Target, a Cyanovirin-N domain-containing protein from Rhizoctonia solani: MRFTTIVTLSFITAAFGAPFAKRQEQLNGNVLFCTERDFAGVCARTPPTDGGCKGLNDIFNRNISSFQIEPEGAFVCVLWSDANCQGSNPGGWIRASIADLSVINFENTASSYQCKSA

Starting antibody Fv: VH: EVQLVESGGGLVQPGGSLRLSCAASGFDFSHSFMNWVRQAPGKGLEWVGQILRIRNSWTTHYAESVKGRFTISRDDSKNSLYLQMNSLKTEDTAVYYCARLGGVPPNGMFYWGQGTTVTVSS VL: DIVMTQTPLSLSVTPGQPASISCKSSQSLLRYYEMTYLNWVLQKPGQSPQRLIYEASRRASGVPDRFSGSGSGTDFTLKISRVEAEDVGVYYCMQSYLTRTFGQGTKLEIK

Predicted structure:
């Protein structure tokens, strides 16, 4: 998967925030996100919950430049510019690795993310 | 090819000052957190401090052993990292390395310079 | 500041025998998002340091599987299942969340 950055954009026509967190059922796999491109800088790796909104806190808030779903295709995620999965998003669901979030105009922009079963 | 090249080391008396430079190439310096690490003769590695990037207002962090005496700065237009060392002590004698220390393999890599030697003695 | 304490500081091993190095941190390295910010780094004689283990237990690319890391929270261990001559050098644990702190180092020599 080294040179295959598969960005499958599935458009969400309704931008609903996550007004109530559901019971957090962890998805199988992890998201990985880093403050620099190519997964450099400070990083975090963590399993997301199904449908749950997760904040990008501390150094990661509006400060990530790379984002990856591990393994590819395990689930899909969307990045949000504001906390609580609100604000703008890049117009689609991430399914794989994005080594440079500027390619979807979302470098250093995300404050939260939300993932779901594919 | 990534290169980090330190310069400005030398002999200085206790209480003196010295400024180290590091020229970077081959990676996105302006968006990288950068570090200084030192190694005294016959001793282990000691982190000196770091400087974040412009989006983080170039925030710096320092080891307690150098806080108040050393200042890290950077010039992104020249791809350069600096260490201003004031009030030098004999225990500051070391090889000083410029480094990028972060990320997740295989894409995120550590990069190290070859070091510049600072000797603090009468 | 996070303090990293290694034991032993020196280790002399017969080739083919196992080696084990302990590292303790003054604070938990399990931070946000369930990631553990503990690295093991080897400085071979005359070389720049190289990362062996990240996230406490993940081997970096090209690192032989005789190297393994374990532990969580504040207590970590690096093991070498069968020491080879090329393994000589100084081993450091290093925390890597936002700042960096090295342990004192463990010098590994062949007996």
């Amino acid at each position: 998967m080294r040179f295959t950055t598969i960005v499958t954009l599935s458009f969400i026509t309704a931008a609903f925030g996550a007004p109530f967190a559901k019971r957090q059922e962890q998805l199988n796999g992890n998201v990985l996100f880093c403050t620099e491109r190519d997964f450099a800088g400070v990083c975090a790796r963590t399993p997301p919950t199904d449908g749950g909104c997760k904040g990008l806190n501390d150094i990661f808030n509006r400060n990530i430049s790379s984002f990856q779903i591990e393994p590819e295709g395990a689930f899909v995620c969307v990045l949000w510019s504001d906390a609580n999965c609100q604000g703008s998003n890049p117009g689609g669901w991430i399914r794989a690795s994005i080594a440079d979030l500027s390619v979807i105009n979302f470098e250093n922009t995300a404050s939260s993310y939300q993932c779901k079963s594919a | 090819e990534v290169q980090l090249v330190e310069s400005g080391g030398g002999l200085v008396q206790p209480g003196g000052s010295l400024r180290l430079s590091c020229a970077a190439s081959g990676f996105d310096f302006s968006h990288s957190f950068m570090n200084w690490v030192r190694q005294a003769p016959g001793k282990g590695l000691e982190w000196v401090g770091q400087i974040l990037r412009i989006r983080n207002s170039w925030t710096t962090h320092y080891a307690e052993s150098v806080k108040g005496r050393f200042t890290i700065s950077r010039d992104d237009s020249k791809n350069s990292l600096y260490l201003q060392m004031n009030s030098l002590k004999t225990e500051d004698t070391a090889v000083y390395y410029c480094a990028r220390l972060g990320g997740v393999p295989p894409n995120g890599m550590f990069y190290w310079g070859q070091g510049t030697t600072v000797t603090v003695s009468s | 500041d996070i303090v990293m304490t290694q034991t032993p500081l020196s280790l002399s091993v017969t080739p083919g025998q196992p080696a084990s190095i302990s590292c303790k941190s003054s604070q938990s390295l399990l931070r946000y998002y369930e990631m553990t910010y503990l690295n093991w780094v080897l400085q071979k004689p005359g070389q720049s340091p190289q990362r062996l283990i990240y996230e406490a237990s993940r081997r970096a690319s090209g690192v032989p599987d005789r190297f393994s890391g374990s532990g969580s929270g504040t207590d970590f261990t690096l093991k070498i299942s069968r020491v080879e001559a090329e393994d000589v050098g100084v081993y450091y644990c290093m925390q890597s969340y936002l700042t960096r702190t090295f342990g004192q180092g463990t010098k590994l020599e062949i007996k």

Antibody residues carry the prefix H: for the heavy chain or L: for the light chain and are numbered sequentially along each. Residues without a prefix belong to the target.

The site combines strands and loops. The heavy chain meets the loop from Glu36 to Val42 and reaches Asn63 and Asn108. The light chain covers the strand from Cys43 to Thr46 and the loop around Asp58 and Phe60. Every structure and binding effect described here is a computational prediction, not a measurement.

## Mutant 1: H:Arg55Tyr

H:Arg55, in CDR-H2, rests against Asn108. The H:Arg55Tyr variant is predicted to be a stronger binder than the starting design, and the mutation is carried forward.

The tyrosine also lies against Asn108, while H:Arg53 gains a hydrogen bond to Ser65. A neutral, fairly rigid ring may suit this uncharged amide better than a flexible cation does.

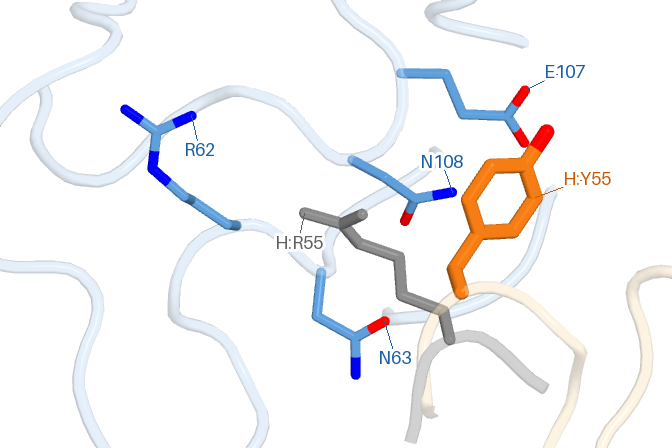
H:Arg55Tyr with Arg62, Asn63, Glu107 and Asn108, showing the old side chain in gray, the new one in orange and target residues in blue. The close-ups each come from a single predicted structure, whose polar contacts are dashed; the description keeps to bonds found in a majority of the models.

## Mutant 2: L:Glu55Asp

L:Glu55, in CDR-L2, forms a salt bridge with Arg45. In terms of predicted binding, L:Glu55Asp is a step backward from the best design so far, and is dropped.

Aspartate only grazes Arg45, and among other shifts L:Tyr33 loses its backbone hydrogen bond to Thr46. The charge is unchanged, so the likely problem is reach: aspartate is one methylene shorter.

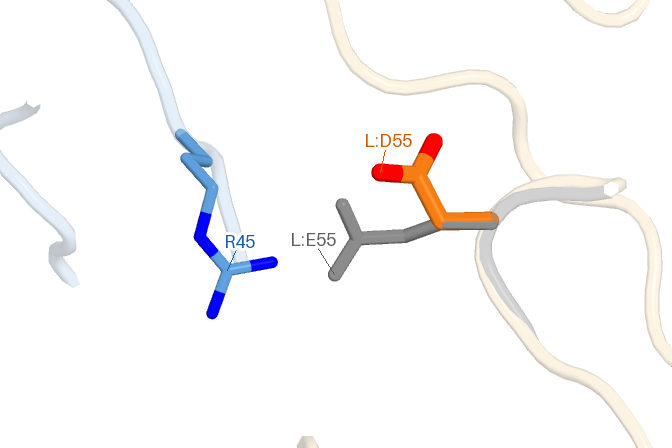
L:Glu55Asp with target Arg45.

## Mutant 3: H:Asp28Thr

H:Asp28, in CDR-H1, makes a salt bridge with Arg37. With H:Asp28Thr, computed affinity improves over the best design so far, and the mutation is kept.

Threonine has no lasting target contact. The hydrogen bonds from H:Arg53 to Ser65 and H:Asn56 to Asn63 also go, as does the packing of L:Leu98 against Ile59. The contacts do not explain the gain.

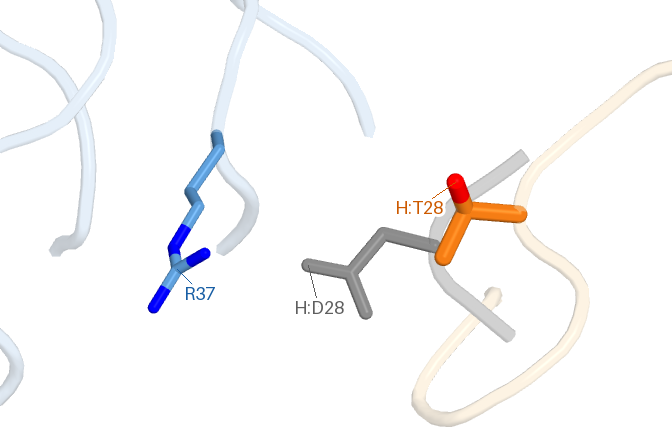
H:Asp28Thr with target Arg37.

## Mutant 4: H:Asn56Arg and L:Glu34Gly

Neither H:Asn56 in CDR-H2 nor L:Glu34 in CDR-L1 now touches the target consistently. The variant with arginine and glycine at these positions is modelled as a stronger binder than the best design so far, and both mutations are carried forward.

H:Arg56 just brushes Asn108, and L:Gly34 makes no stable contact. A more positive antibody may suit a site containing Glu36, Asp38 and Asp58, but neither mutation can be credited alone.

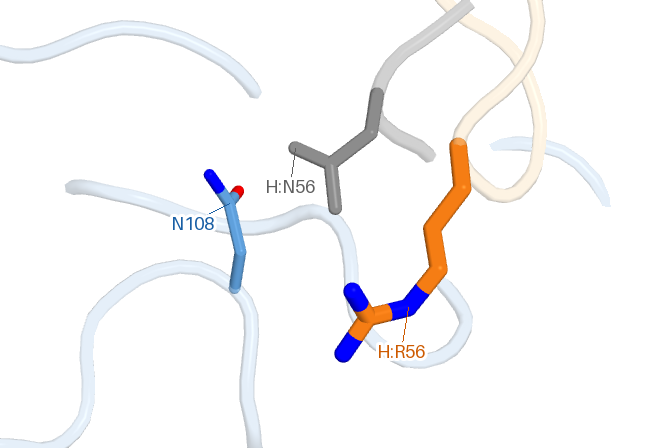
H:Asn56Arg with target Asn108.

## Mutant 5: H:Arg53Phe

H:Arg53, in CDR-H2, hydrogen-bonds to Asn63 through its backbone. For predicted binding, H:Arg53Phe is neither a gain nor a loss relative to the best design so far, so arginine stays.

Phenylalanine keeps that bond, although H:Leu52 loses contact with Ile59. A main-chain interaction plausibly leaves some freedom in the choice of side chain.

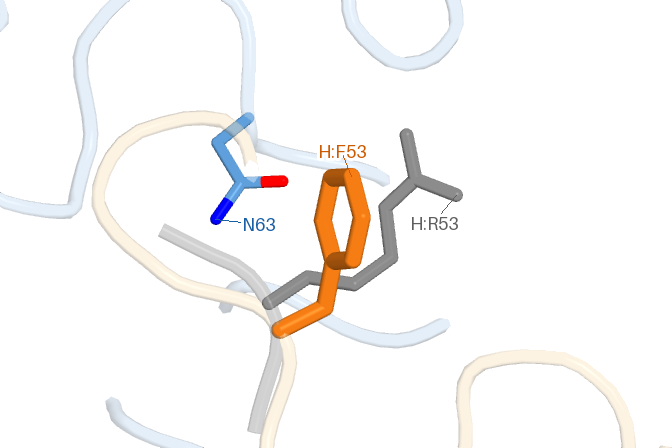
H:Arg53Phe with target Asn63.

## Mutant 6: L:Arg58Phe

L:Arg58, in CDR-L2, lies against Arg45 despite their like charges. With L:Arg58Phe, predicted affinity falls below that of the best design so far, and the mutation is discarded.

The ring finds no lasting contact. Arginines can stack against one another, and that packing may be worth more here than the repulsion costs.

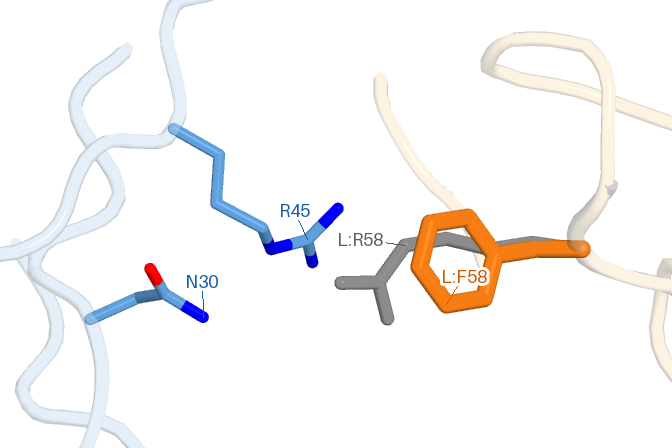
L:Arg58Phe with target Asn30 and Arg45.

## Mutant 7: L:Arg58Asp

The same arginine beside Arg45 now becomes an acid. The L:Arg58Asp variant is predicted to be a far weaker binder than the best design so far, and is not kept.

Despite its complementary charge, aspartate makes no steady contact, probably because it is too short. Elsewhere, H:Phe33 trades Val42 for Glu36, H:His31 engages Arg37, and L:Tyr33 loses its bond to Thr46. Both replacements of L:Arg58 give up the packing against Arg45, and the wider rearrangement may explain the larger penalty here.

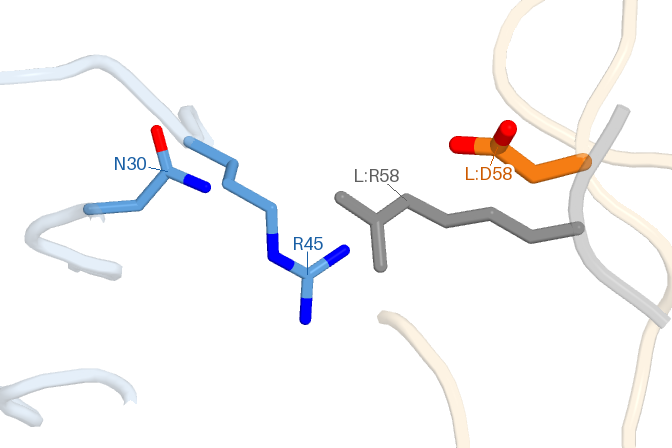
L:Arg58Asp with target Asn30 and Arg45.

## Mutant 8: H:Val104Tyr and L:Tyr97Ile

H:Val104, in CDR-H3, nestles against Leu32 and Cys43 and shares a backbone hydrogen bond with Phe39. L:Tyr97, in CDR-L3, skims Val42. In modelled binding, the double mutant is a step back from the best design so far, and is dropped.

H:Tyr104 keeps the valine's contacts and adds packing and a hydrogen bond with Arg45, while L:Ile97 still only skims Val42. L:Arg58, however, loses its packing against Arg45. The bulky tyrosine may displace it, though either mutation could be responsible for the decline.

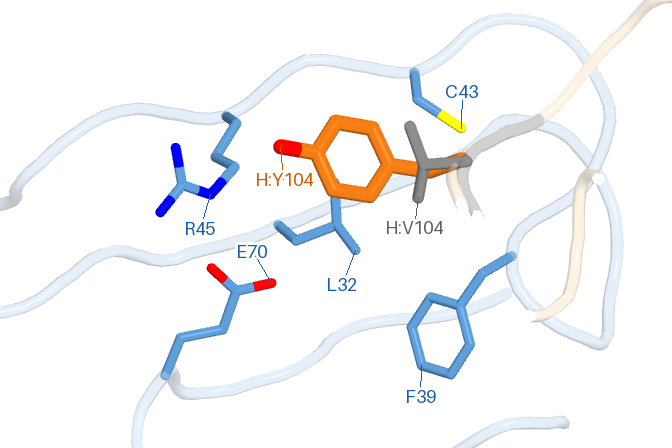
H:Val104Tyr with target Leu32, Phe39, Cys43, Arg45 and Glu70.

## Mutant 9: L:Tyr33Leu and L:Tyr37Phe

In CDR-L1, L:Tyr33 sits among Phe33, Ala44, Thr46, Lys54 and Phe60. Its side chain hydrogen-bonds to the backbone of Gly55 and Asn57, and its own backbone to Thr46. L:Tyr37 bonds to the backbone of Cys43. With both mutations, expected affinity is diminished versus the best design so far, so the tyrosines stay.

Leucine keeps only the Phe33 and Thr46 contacts, and phenylalanine scarcely reaches Cys43. L:Tyr32 picks up Phe33, Ala44 and Asn57. The missing hydroxyl bonds and reduced packing probably contribute, but the two mutations' effects cannot be separated.

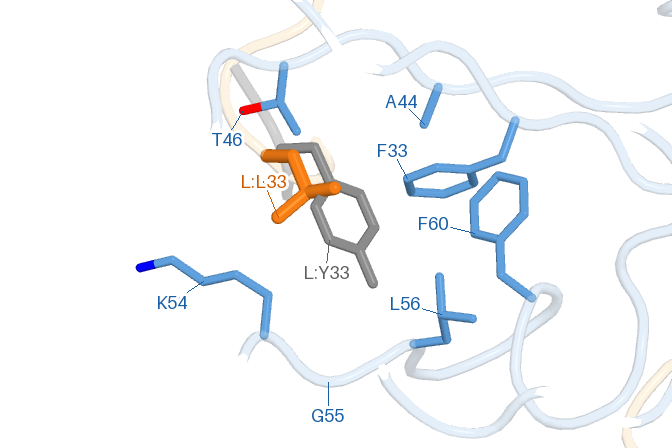
L:Tyr33Leu with target Phe33, Ala44, Thr46, Lys54, Gly55, Leu56 and Phe60.

## Mutant 10: H:Gly103Thr

H:Gly103, in CDR-H3, pairs backbone to backbone with Gly41. The H:Gly103Thr variant is predicted to bind about as well as the best design so far, and is not adopted.

Threonine keeps that bond, adds hydrogen bonds to the backbone of Gly41 and Cys43, and touches Val42 and Cys43. Losses may offset these gains: H:Val104 gives up its bond to Phe39, and H:Leu52 and H:Ile54 leave Ile59.

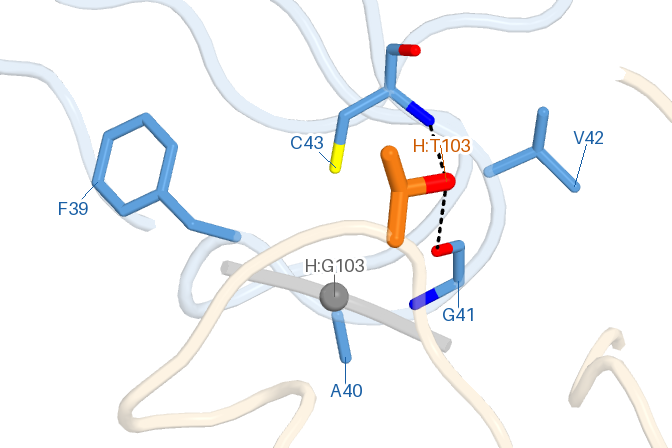
H:Gly103Thr with target Phe39, Ala40, Gly41, Val42 and Cys43.

## Mutant 11: H:Leu52Met

H:Leu52, in CDR-H2, leans on Ile59. In computed binding, H:Leu52Met neither gains nor loses ground against the best design so far, and leucine remains.

Methionine leaves Ile59 and only brushes Val42, which suggests that the leucine's contact contributes little.

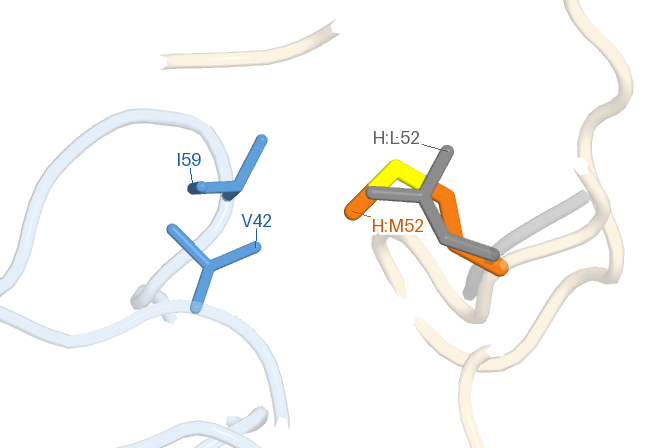
H:Leu52Met with target Val42 and Ile59.

## Mutant 12: H:Ile54Phe

H:Ile54, in the same loop, also touches Ile59. With H:Ile54Phe, predicted affinity holds near that of the best design so far, which stays unchanged.

The ring covers both Asp58 and Ile59, and the light chain gains contacts, including a hydrogen bond from L:Tyr97 to Asp58. H:Leu52 loses Ile59. The contacts do not show why the additions bring no benefit.

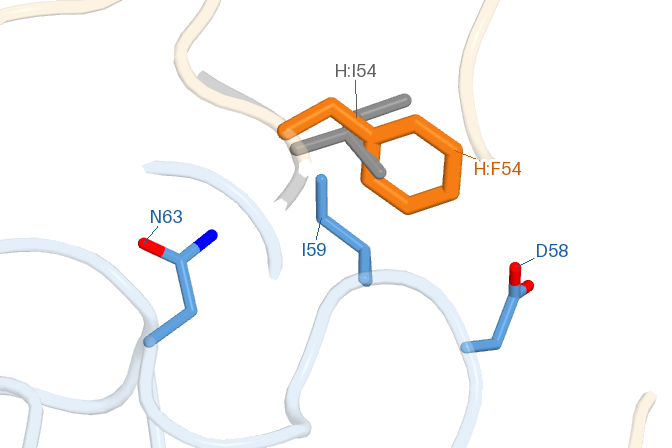
H:Ile54Phe with target Asp58, Ile59 and Asn63.

## Mutant 13: H:Ile54Leu

The isoleucine against Ile59 now becomes its isomer. The H:Ile54Leu variant is essentially no different from the best design so far in modelled binding, and is set aside.

Leucine still meets Ile59, while H:Leu52 again loses it. This position seems to accept hydrophobic side chains of several shapes.

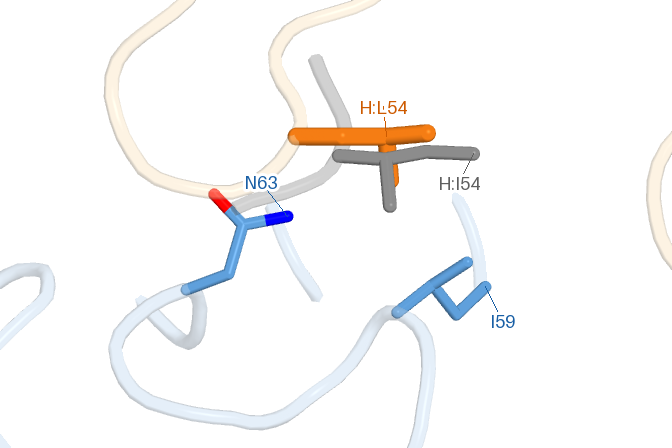
H:Ile54Leu with target Ile59 and Asn63.

## Mutant 14: H:Phe33Ile

H:Phe33, in CDR-H1, covers Gly41 and Val42, and its backbone hydrogen-bonds to Glu36. In terms of predicted binding, H:Phe33Ile is about level with the best design so far, so phenylalanine stays.

Isoleucine keeps Glu36 and Gly41 but loses Val42. A smaller nonpolar side chain appears to be enough.

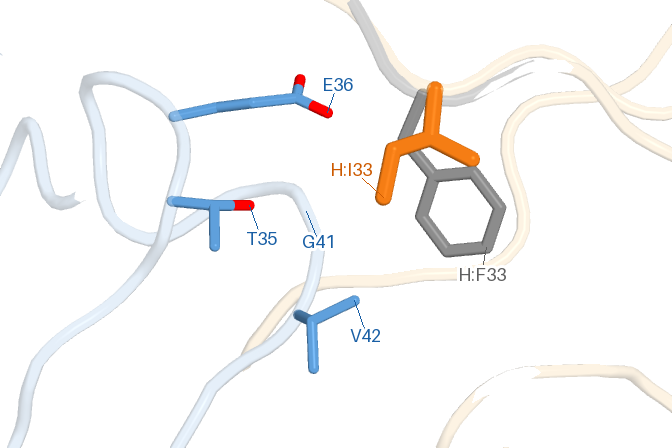
H:Phe33Ile with target Thr35, Glu36, Gly41 and Val42.

## Mutant 15: H:Ser32Pro and H:Phe33Gln

H:Ser32 lightly touches Glu36, next to where H:Phe33 covers Gly41 and Val42. With proline and glutamine in their places, computed affinity drops below that of the best design so far, and neither is kept.

Proline's contact with Glu36 is similarly faint. Glutamine retains the backbone bond to Glu36 but packs against neither Gly41 nor Val42. Since isoleucine is tolerated, losing the nonpolar cover is a plausible cause, though proline may also strain the loop.

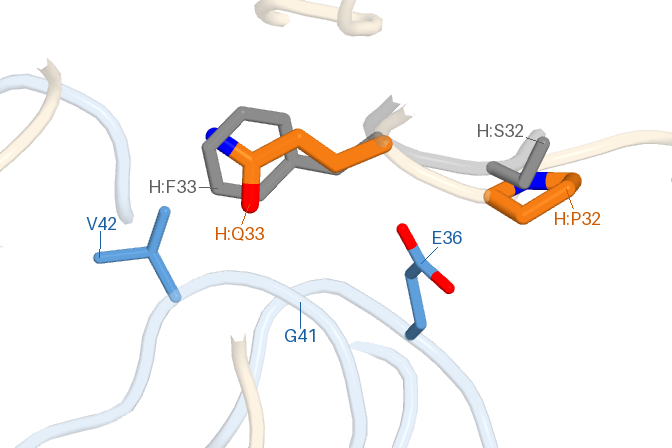
H:Phe33Gln and H:Ser32Pro with target Glu36, Gly41 and Val42.

## Mutant 16: L:Tyr33Met

L:Tyr33, with its broad packing and its hydrogen bonds to Thr46, Gly55 and Asn57, now changes alone. The L:Tyr33Met variant is expected to bind much like the best design so far, and is not adopted.

Methionine keeps the backbone bond and lies against Thr46 and Lys54. L:Tyr32 takes over Phe33, Ala44 and Asn57, perhaps compensating. The same takeover occurs in mutant 9, so that decline may reflect either leucine's branched shape or the missing L:Tyr37 hydroxyl.

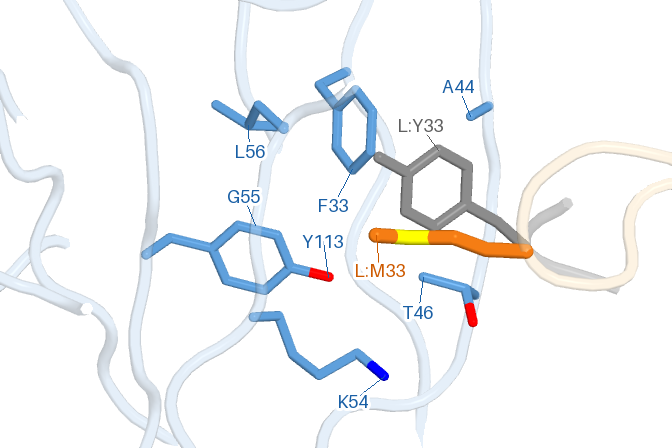
L:Tyr33Met with target Phe33, Ala44, Thr46, Lys54, Gly55, Leu56 and Tyr113.

## The final design

The best design overall is mutant 4: VH: EVQLVESGGGLVQPGGSLRLSCAASGFTFSHSFMNWVRQAPGKGLEWVGQILRIYRSWTTHYAESVKGRFTISRDDSKNSLYLQMNSLKTEDTAVYYCARLGGVPPNGMFYWGQGTTVTVSS VL: DIVMTQTPLSLSVTPGQPASISCKSSQSLLRYYGMTYLNWVLQKPGQSPQRLIYEASRRASGVPDRFSGSGSGTDFTLKISRVEAEDVGVYYCMQSYLTRTFGQGTKLEIK

It carries H:Asp28Thr, H:Arg55Tyr, H:Asn56Arg and L:Glu34Gly, and is predicted to bind far better than the starting design. In its interface, modelled with moderate confidence, H:Tyr55 rests against Asn61.

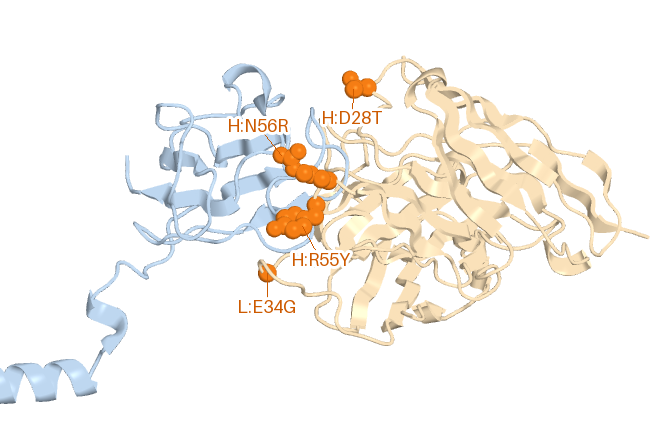
The final complex, with the target in pale blue, the antibody in pale orange and side chains that differ from the start as orange spheres.

## What this target wants

The predictions favor preserving the contacts along Glu36 to Thr46. H:Arg100 pairs with Glu36, H:Gly103 and H:Val104 bond to the target's backbone, L:Met35 covers Cys43 to Arg45, and the L:Tyr37 hydroxyl reaches Cys43. Of these, only H:Gly103 is tested alone. The clearest preferences surround Arg45, which is best served by long side chains: L:Glu55 for the salt bridge and L:Arg58 for packing.

Nonpolar contacts allow more latitude. H:Phe33 can be isoleucine, H:Leu52 methionine, H:Ile54 leucine or phenylalanine, and L:Tyr33 methionine. The predicted gains come from the margins of the site, with tyrosine at H:55, threonine at H:28, and H:Arg56 together with L:Gly34.

The models disfavor shortening L:Glu55 or replacing L:Arg58, especially with aspartate. Less certainly, because the mutations come in pairs, they argue against a bulky H:104, a polar H:33 beside a proline, and losing both L:Tyr33 and L:Tyr37. Extra contacts alone do not ensure better predicted binding, so each should be weighed against what neighboring residues give up.